# An antibody Fv interface with acyl carrier protein

## The starting design

The starting design was an antibody Fv whose heavy chain lay across a helical face of acyl carrier protein, while its light chain reached toward the target's N-terminal region.

Target sequence: MRPEELIAKVFGVDPHAVDDATSNTNLPEWDSLGHVTLIMEIESTYGVSLSAEDALAMTDVGSIKRVLELRGARW

Starting design: VH: EVQLEESGPELVRPGTSVKISCKASGYTSRWELNGWVKQRPGHGFEWIGDILFVFGFVTNNEKFRGKAILTADTSSSTAYMQLSSLTSEDSAVYFCARLVNHGFMEEYWGQGTSVTVSS VL: DIVLTQAAFSNPVTLGASASISCRSSKSLQSGRYFVRFYWYLQKPGQSPQLLIYQGTNRHSGAPDRFSGSGSGTDFTLRISRVEAEDVGVYYCAQSKRRGYTFGGGTKLEIK

In silico complex, binder last:
């Protein structure tokens, strides 16, 4: 599953509206509950274990992709 | 299985403060989110706020800013809510709810803490 | 912001019959194919709330299979296919599409 589709699933938005710049500052659905949900779904979907620093760095789709690549995830 | 236990009922005077607790047992998780809701007879539920344990991040309903202070002790898996400057409007049952991941998302609720503000 | 409206009482039902509880949102809670952050809760007398349905249609693991959620856009329905005495209580819809939860006023299920 591509990160854009996962974001759309977690936040309940149109996948076609999600790009690398989609962020917790420009997507109102991306609040603290949404962030916790996203962290849990990323770990489950990609089979990775995220640190607290990873979770803090994941503020947009682009940064999520970078963290996933560093953790060896593929999509 | 996760169980949440809230602290016991409180009978308090106006103008004072009270601190209630919500302790989880039966799991360990890095990604705990604890929410608090208020229920008064005839008013339904009002969300007060939540706290993300790992970061100590608090999100408050604007209506409760200055009224409710949320804290957590990650080592004991316990969330706290302090209510200040109590009035009769604060008399309610207060529930905690905890979002946990056991391979899928689960939501658990405490038994409720009754707070009665009486002169 | 988003207001959820419920009737205070359901139509009374006999045991074993079907019941439906409605909730209307002041703004659409549907985006594409996803019903996100819409929930149904039951509060039985003297108990804490229990989650029945999340994401509009998904049954929580603790909810009996006779409960189902449906809806589109602004109109949502909880259906109970075989009402049992244990189903008595107040049913709340809730949404969290933006920060925090907003709850409906609750609908009391009555049995004839």
């Amino acid at each position: 599953m591509r990160p854009e589709e996962l974001i759309a699933k977690v936040f309940g938005v149109d996948p076609h509206a999600v790009d690398d710049a989609t962020s917790n500052t420009n997507l109102p659905e991306w609040d603290s509950l949404g962030h916790v949900t996203l962290i849990m779904e990323i770990e489950s979907t990609y089979g990775v274990s995220l640190s607290a620093e990873d979770a803090l760095a994941m503020t947009d789709v682009g940064s999520i992709k970078r963290v996933l690549e560093l953790r060896g995830a593929r999509w | 299985e996760v169980q949440l236990e809230e602290s016991g009922p409180e009978l308090v005077r106006p103008g004072t403060s009270v601190k209630i607790s919500c302790k989880a047992s039966g799991y360990t998780s890095r990604w705990e989110l604890n929410g608090w809701v208020k229920q008064r007879p005839g008013h339904g539920f009002e969300w007060i706020g939540d706290i993300l344990f790992v970061f100590g991040f608090v999100t408050n309903n604007e209506k409760f800013r200055g009224k409710a202070i949320l804290t957590a002790d990650t080592s004991s898996s316990t969330a706290y809510m302090q209510l200040s400057s109590l009035t009769s409007e604060d008399s309610a049952v207060y529930f905690c709810a905890r979002l946990v991941n056991h391979g899928f998302m689960e939501e658990y609720w405490g038994q409720g803490t009754s707070v009665t503000v009486s002169s | 912001d988003i207001v959820l409206t419920q009737a205070a009482f359901s139509n009374p039902v006999t045991l074993g019959a079907s019941a439906s509880i409605s909730c209307r949102s002041s703004k659409s809670l549907q985006s594409g194919r996803y019903f996100v952050r819409f929930y149904w809760y039951l509060q039985k007398p003297g108990q804490s709330p229990q989650l029945l349905i999340y994401q509009g249609t998904n049954r929580h693991s603790g909810a009996p299979d006779r409960f189902s959620g449906s809806g589109s856009g602004t109109d949502f329905t909880l259906r109970i296919s075989r009402v049992e005495a244990e189903d008595v209580g107040v049913y709340y819809c809730a949404q969290s599409k933006r920060r925090g939860y907003t709850f409906g006023g609750g609908t009391k299920l009555e049995i004839k």

Binder residues carry the prefix H: or L: and are numbered sequentially along each chain; target residues have no prefix. All structures and binding outcomes were computed predictions, untested by experiment.

H:Trp31 rested on Ile39, Met40 and Ala55, while H:Phe55 and H:Phe57 covered Leu56. Around these hydrophobic contacts, salt bridges joined H:Arg30 to Glu43, L:Arg33 to Glu5, L:Arg37 to Asp31 and L:Lys97 to Glu29. Each variant was built on the best design so far, called the working design, and compared with it.

## CDR-H1 and the light-chain rim

In H:L52I/L:Y34R/L:R98P, the replaced leucine had touched Val36, the tyrosine had hydrogen-bonded to Glu5 and covered Ala8, Lys9 and Pro15, and the arginine had grazed Pro28 and Asp31. The variant was predicted to bind about as strongly as the starting design, which was retained. H:Ile52 added Ser32, but L:Arg34 only skimmed Val13 and Asp14, and the bonds to Glu5 disappeared. Gains and losses may have cancelled.

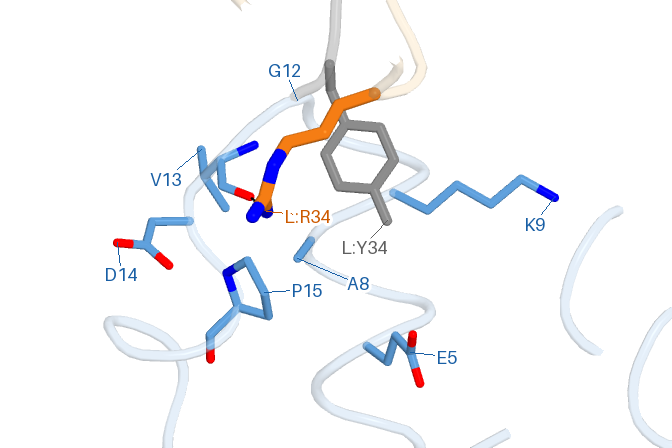
L:Y34R, with the old side chain gray, the new one orange and target residues, including Glu5, Lys9 and Asp14, blue. Each close-up shows one of several predicted models, with close polar atoms joined by dashes; the text goes by what most predictions agree on, which may be fewer bonds.

H:R30I/H:F104G/L:R98P combined the same proline with replacement of H:Arg30, which had bonded to Glu43 and the Leu50 backbone, and H:Phe104, which lacked stable contacts. These mutations left predicted binding essentially as it was and were not kept. The pose shifted, bringing H:Ile30 to Ala52, L:Pro98 to Glu29 and CDR-H2 to His35, which perhaps offset the lost polar bonds.

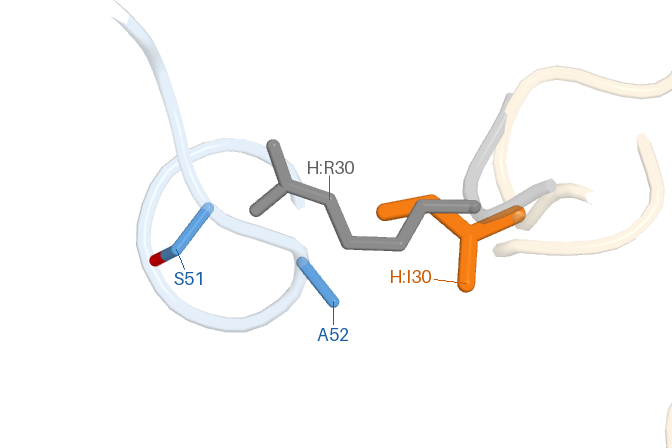
H:R30I near Ser51 and Ala52, with the old binder laid onto the new pose.

H:R30I/H:W31I/L:R98P repeated two of those mutations and shrank H:Trp31, which had hydrogen-bonded to Glu43 besides covering the Ile39 patch. The variant gained predicted affinity and became the working design. The pose again shifted, with H:Ile31 on Ile39, H:Val54 on Leu56, and H:Leu52 and H:Phe55 on His35. A smaller residue at H:31 may have eased this seating, although the variant also differed from the preceding one in retaining H:Phe104.

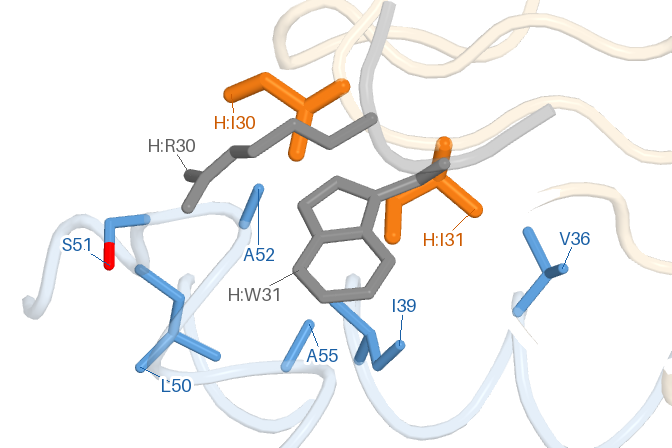
H:W31I and H:R30I near Ile39, Ala52 and Ala55, with the old binder superimposed on the new pose.

## CDR-H2 and the light-chain loops

H:F57V/L:S31N/L:R37L altered a phenylalanine now nestled among Asn24, Trp30, Asp31, Ser32 and His35, a serine grazing Lys9, and an arginine bonded to the Val10 backbone. When modelled, the combination hurt binding severely. No reliable pose emerged, so new contacts could not be assigned; loss of the well-embedded ring was one plausible cause.

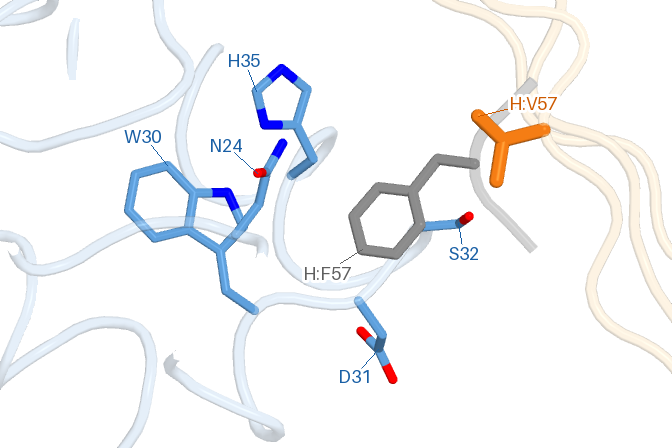
H:F57V with Asn24, Trp30, Asp31, Ser32 and His35.

Before H:F55L/L:F35Y/L:R99L, H:Phe55 had touched His35, Ala55 and Leu56, L:Phe35 had met Val10 and Glu41, and L:Arg99 had hydrogen-bonded to Pro28 and Asp31. The variant's computed affinity came out behind that of the working design. H:Leu55 kept His35 and Leu56, and L:Tyr35 bonded to Glu41, but L:Leu99 disengaged. The new bond may not have repaid the contacts lost.

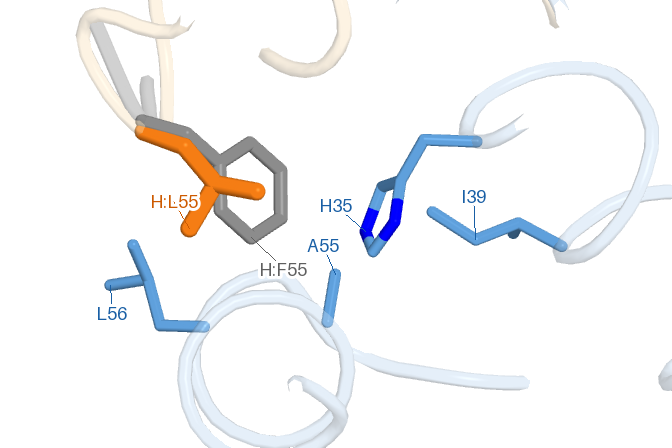
H:F55L beside His35, Ile39, Ala55 and Leu56.

H:F55L/H:H102R replaced the same heavy-chain phenylalanine alongside a histidine with no lasting target contact. This variant was predicted to bind more strongly and became the working design. H:Leu55 again held His35 and Leu56, while H:Ile30 gained Ser51 and H:Leu33 gained Val36. H:Arg102 made no stable contact, though its charge might have suited this acidic target. Neither mutation was isolated, but the result suggested that the preceding loss arose in the light chain.

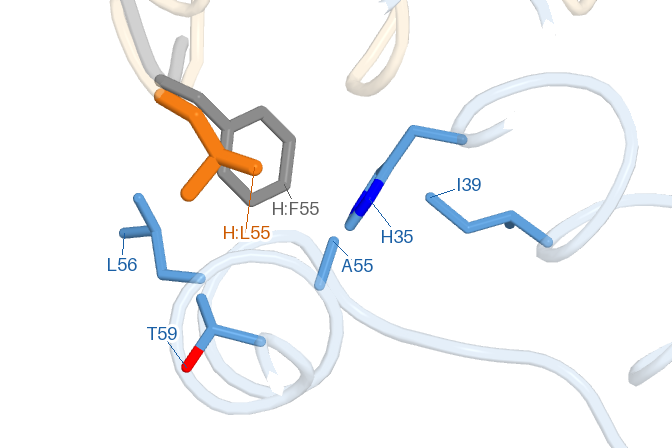
H:F55L among His35, Ala55, Leu56 and Thr59.

L:Y34G/L:S96G/L:P98K removed marginal contacts with Gly12 and Leu33, respectively, and the proline lying against Glu29. Its net effect was to reduce predicted binding. L:Lys98 still met Glu29, L:Gly34 skimmed Lys9 and Gly12, and L:Gly96 lost touch, while L:Arg37 gained a salt bridge to Asp31. The contacts did not explain the decline; greater loop flexibility might.

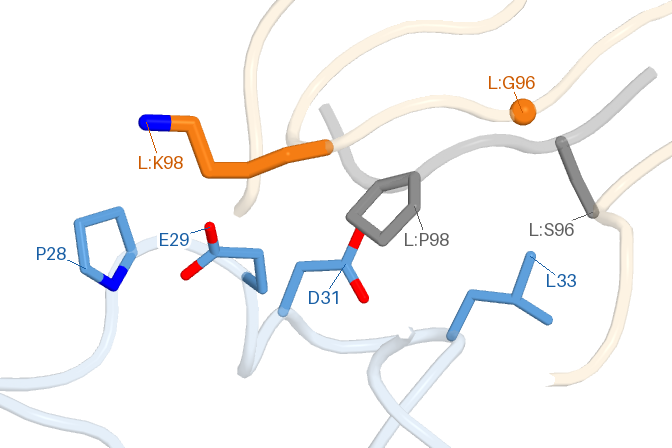
L:P98K and L:S96G near Pro28, Glu29, Asp31 and Leu33.

## The helix from Ser32 to Glu43

H:L33G/H:L99Y changed one leucine seated on Ser32, Leu33 and Val36 and another that only brushed the latter two. The variant lost much of its predicted affinity. H:Tyr99 reached Leu33, but H:Gly33 held nothing and H:Met105 left Met40. The tyrosine probably could not make up for the gap left over the helix.

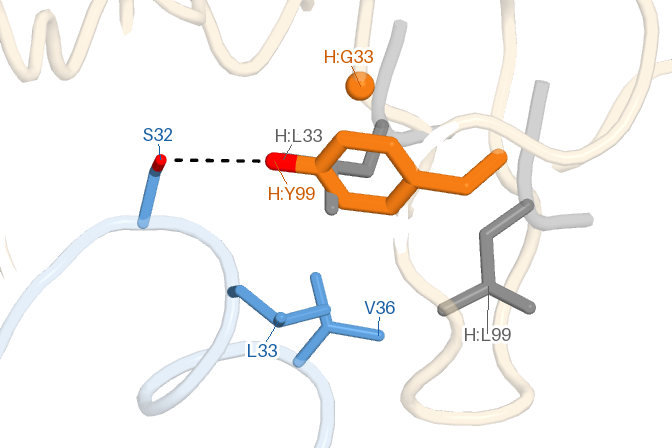
H:L99Y and H:L33G facing Ser32, Leu33 and Val36.

In H:I31Y/H:L52I/L:G100D, the outgoing isoleucine had touched Val36 and Ile39, the leucine His35 and Val36, and the glycine nothing consistently. The combination helped modelled binding and was carried forward as the working design. H:Tyr31 kept Ile39 and hydrogen-bonded to Glu43, H:Ile52 added Ser32, and L:Asp100 stayed free. H:Ile30 gained Ile39, Leu50 and Ala55, although CDR-H2 gave up some packing. Tyrosine plausibly suited a hydrophobic patch bordered by a carboxylate, but its contribution was not isolated.

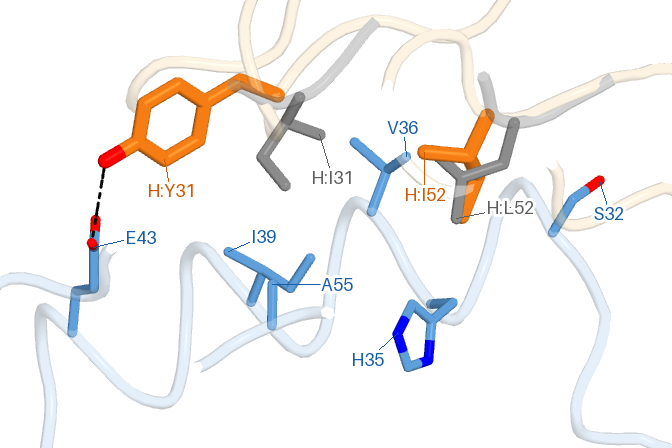
H:I31Y and H:L52I along Ser32, His35, Val36, Ile39 and Glu43.

H:L33I/L:Y34R replaced the leucine over Ser32, Leu33 and Val36 and a tyrosine now resting on Lys9. Set against the working design, its predicted affinity came out about even, and it was not adopted. H:Ile33 preserved the leucine's contacts, suggesting that either aliphatic shape fitted. L:Arg34 formed a salt bridge with Glu41, while L:Phe35 lost Thr37.

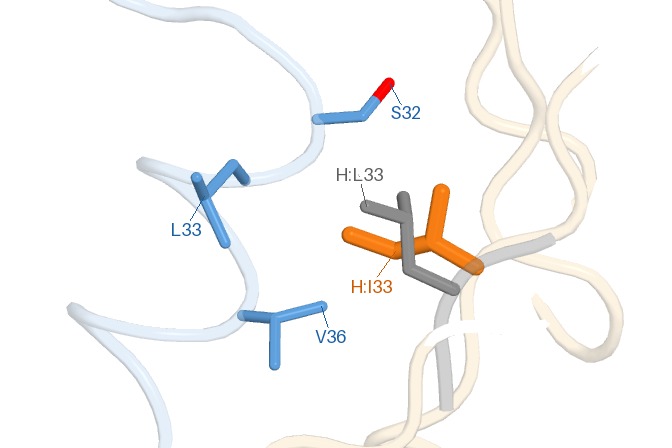
H:L33I against Ser32, Leu33 and Val36.

## The Asn24–His35 pocket and the Lys9 edge

H:D50T/H:F57L/L:Y34W changed an aspartate grazing Ser32, the phenylalanine in the pocket between Asn24 and His35, and the tyrosine on Lys9. The variant was expected to bind less strongly than the working design. H:Thr50 engaged Ser32 and L:Trp34 spanned Lys9 and Glu41. H:Leu57 contacted Ser32, His35 and Leu56 but abandoned Asn24, Trp30 and Asp31, a loss that likely outweighed the additions.

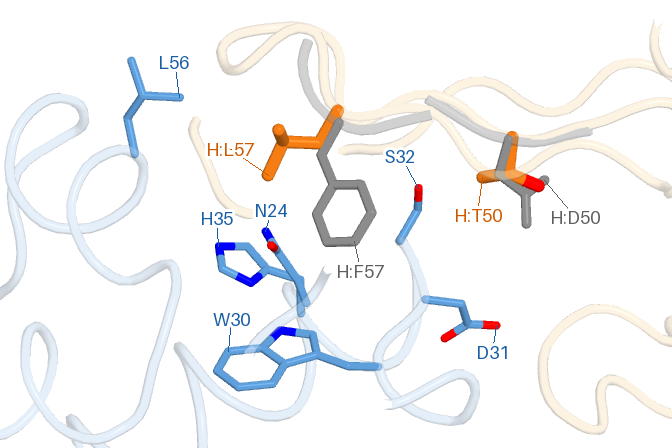
H:F57L and H:D50T with Asn24, Trp30, Ser32, His35 and Leu56.

H:F57S/H:L99I/L:Y34L substituted the same two aromatic residues and a leucine in slight contact with Leu33. The mutations sharply reduced computed binding. H:Ile99 and L:Leu34 reproduced their predecessors' contacts, whereas H:Ser57 merely brushed Ser32, pointing to the vacated pocket as the likely cause.

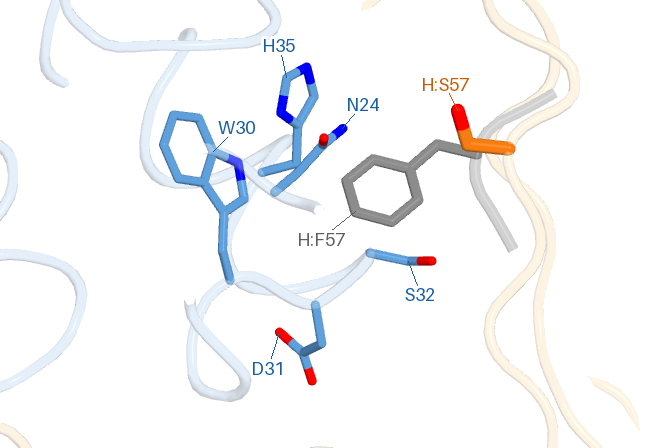
H:F57S beside Asn24, Trp30, Ser32 and His35.

L:Y34R/L:R99G replaced the tyrosine on Lys9 and the arginine bonded to the Pro28 backbone. The variant roughly kept the predicted affinity of the working design, which stayed in place. L:Arg34 made a backbone hydrogen bond with Lys9 and a salt bridge with Glu41, while L:Gly99 lost contact. Either these changes balanced, or the Pro28 bond mattered little.

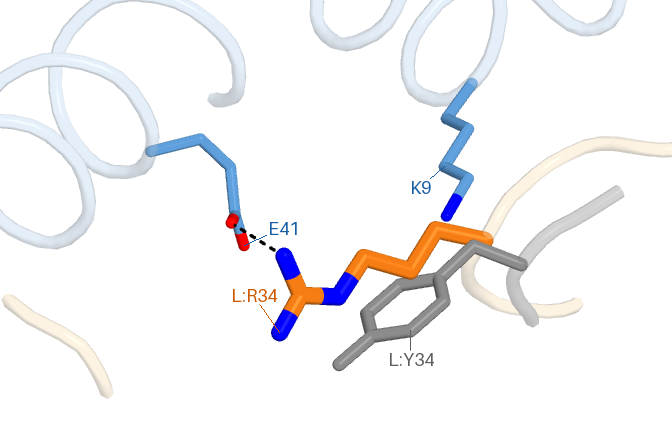
L:Y34R with Lys9 and Glu41.

H:F57R/L:Y34E put charges in place of the pocket phenylalanine and the tyrosine on Lys9. In the prediction, this pair hurt binding greatly. L:Glu34 formed a salt bridge with Lys9, but H:Arg57 only skirted Asn24, Ser32 and His35. A flexible, charged chain was apparently a poor substitute for the flat ring.

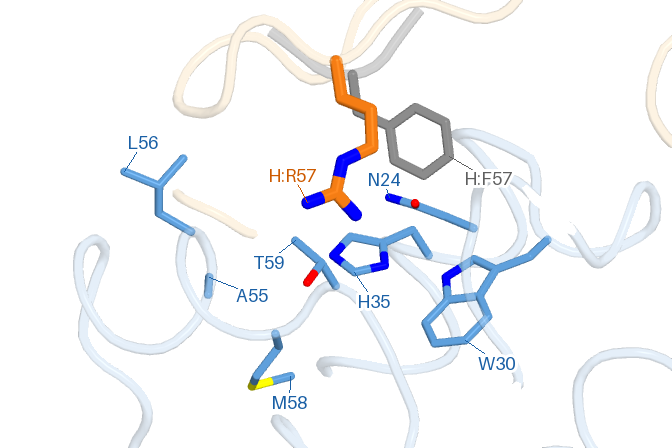
H:F57R near Asn24, Trp30, His35 and Leu56.

## Polar contacts and the flanking loops

H:Y31V/H:D50Q exchanged the tyrosine spanning Ile39 and Glu43 and the aspartate beside Ser32. Its modelled affinity came out far behind that of the working design. H:Gln50 hydrogen-bonded to Ser32, but H:Val31 retained only Ile39, and H:Ile30 lost Ala55. Reduced reach in CDR-H1 may have contributed, although isoleucine had earlier served at H:31 and the glutamine could also have been costly.

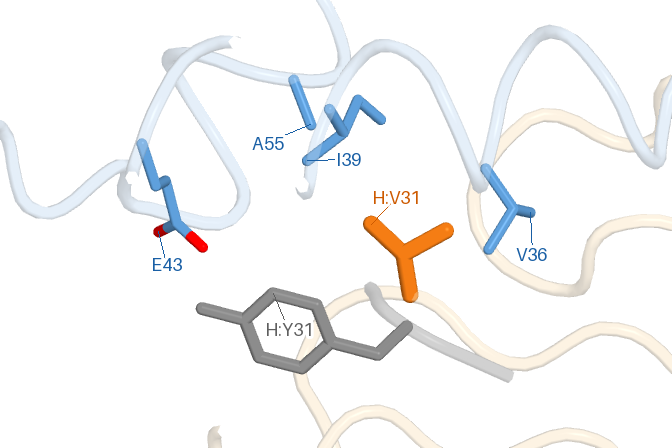
H:Y31V with Val36, Ile39, Glu43 and Ala55.

H:D50A/H:F57Y/L:F35P altered that aspartate, the pocket phenylalanine and the light-chain ring lying on Thr37. The variant was predicted to bind far less strongly. H:Tyr57 largely preserved the pocket contacts and bonded to the Trp30 backbone, and H:Ala50 still grazed Ser32. However, L:Pro35 disengaged and L:Arg37 lost Asp31 and Leu33. Proline may have distorted CDR-L1, though costs from the heavy-chain mutations could not be excluded.

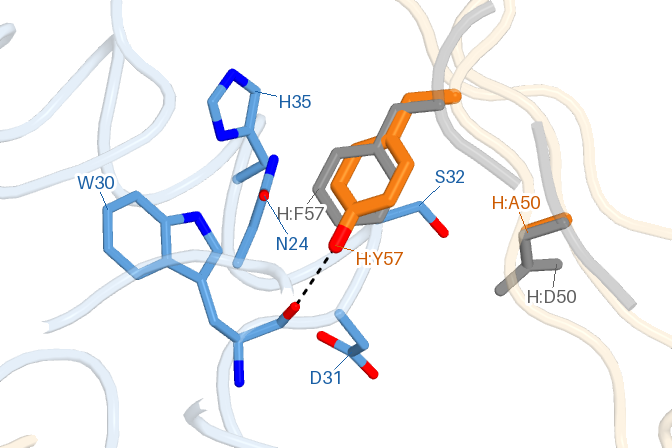
H:F57Y and H:D50A near Asn24, Trp30, Ser32 and His35.

Before H:G103D/L:S96G/L:P98G, the glycine had lightly touched Met40, the serine had brushed Leu33, and the proline had rested on Glu29 and Asp31. The overall effect was to lower expected binding. H:Asp103 remained marginal, L:Gly96 lost contact, and L:Gly98 only skimmed the target loop. Both variants that combined L:S96G with removal of the proline thus declined, consistent with a preference for a stiffer CDR-L3.

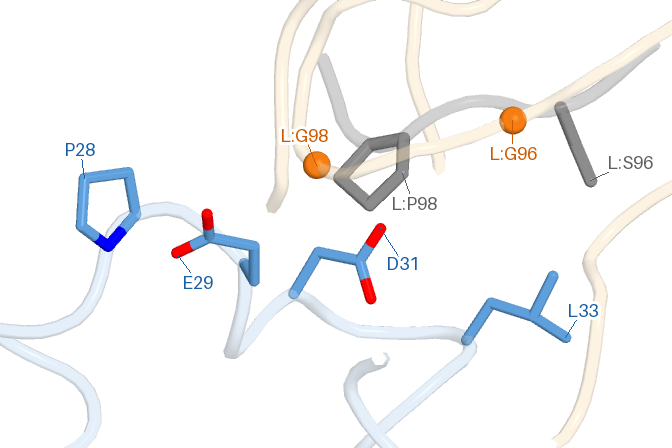
L:P98G and L:S96G beside Pro28, Glu29, Asp31 and Leu33.

H:L55Y/L:R99I replaced the leucine on Ala55 and Leu56 and the arginine bonded to Pro28. The variant lost a great deal of predicted affinity. H:Tyr55 hydrogen-bonded to His35 and the Ala55 backbone, but L:Ile99 disengaged, H:Ile30 lost Ile39 and Leu50, and H:Tyr31 lost its packing against Glu43. Since removal of L:Arg99 had once been tolerated, the bulky tyrosine may have contributed by displacing CDR-H1.

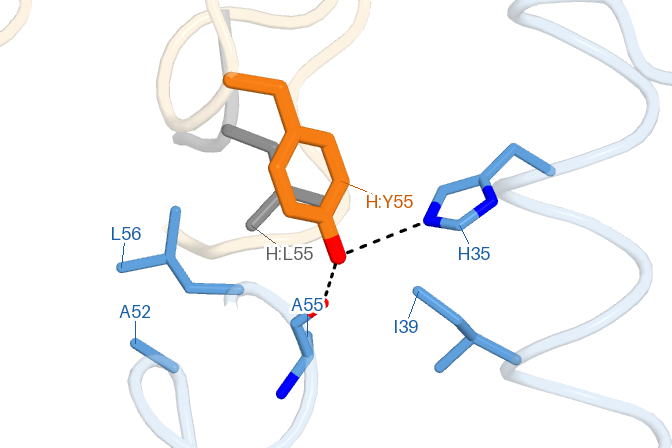
H:L55Y among His35, Ile39, Ala55 and Leu56.

## The interface as a whole

The best design was the working design established by H:I31Y/H:L52I/L:G100D. Relative to the start it carried H:R30I/H:W31Y/H:L52I/H:F55L/H:H102R/L:R98P/L:G100D, and it was predicted to bind far better, with a confidently modelled interface.

Final design: VH: EVQLEESGPELVRPGTSVKISCKASGYTSIYELNGWVKQRPGHGFEWIGDIIFVLGFVTNNEKFRGKAILTADTSSSTAYMQLSSLTSEDSAVYFCARLVNRGFMEEYWGQGTSVTVSS VL: DIVLTQAAFSNPVTLGASASISCRSSKSLQSGRYFVRFYWYLQKPGQSPQLLIYQGTNRHSGAPDRFSGSGSGTDFTLRISRVEAEDVGVYYCAQSKPRDYTFGGGTKLEIK

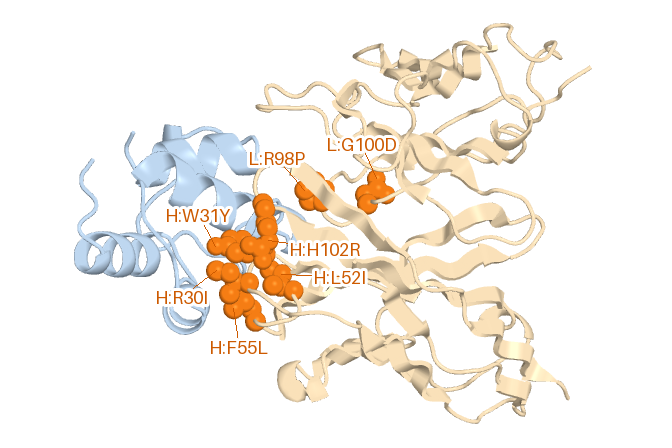
The final complex, with the target pale blue, the binder pale orange and side chains differing from the start as orange spheres.

The predictions favored hydrophobic heavy-chain coverage of the target's helical face: isoleucine at H:30 against Ile39, Leu50, Ala52 and Ala55, leucine or isoleucine at H:33 and H:52 around Ser32 and Val36, and leucine at H:55 on Leu56. They also favored tyrosine at H:31, linking Ile39 to Glu43, and phenylalanine at H:57 in the Asn24–His35 pocket. Every variant that replaced this phenylalanine fared worse, although each carried other mutations.

On the light chain, the preferred arrangement placed L:Phe35 on Thr37 and gathered L:Arg37, L:Pro98 and L:Tyr101 around Asp31, while L:34 accepted tyrosine or arginine. The predictions disfavored combinations that emptied H:33 or H:57, replaced H:Asp50, put tyrosine at H:55 or proline at L:35, or removed L:Ser96 and L:Pro98 together. New hydrogen bonds and salt bridges did not rescue predicted binding when the central packing was lost.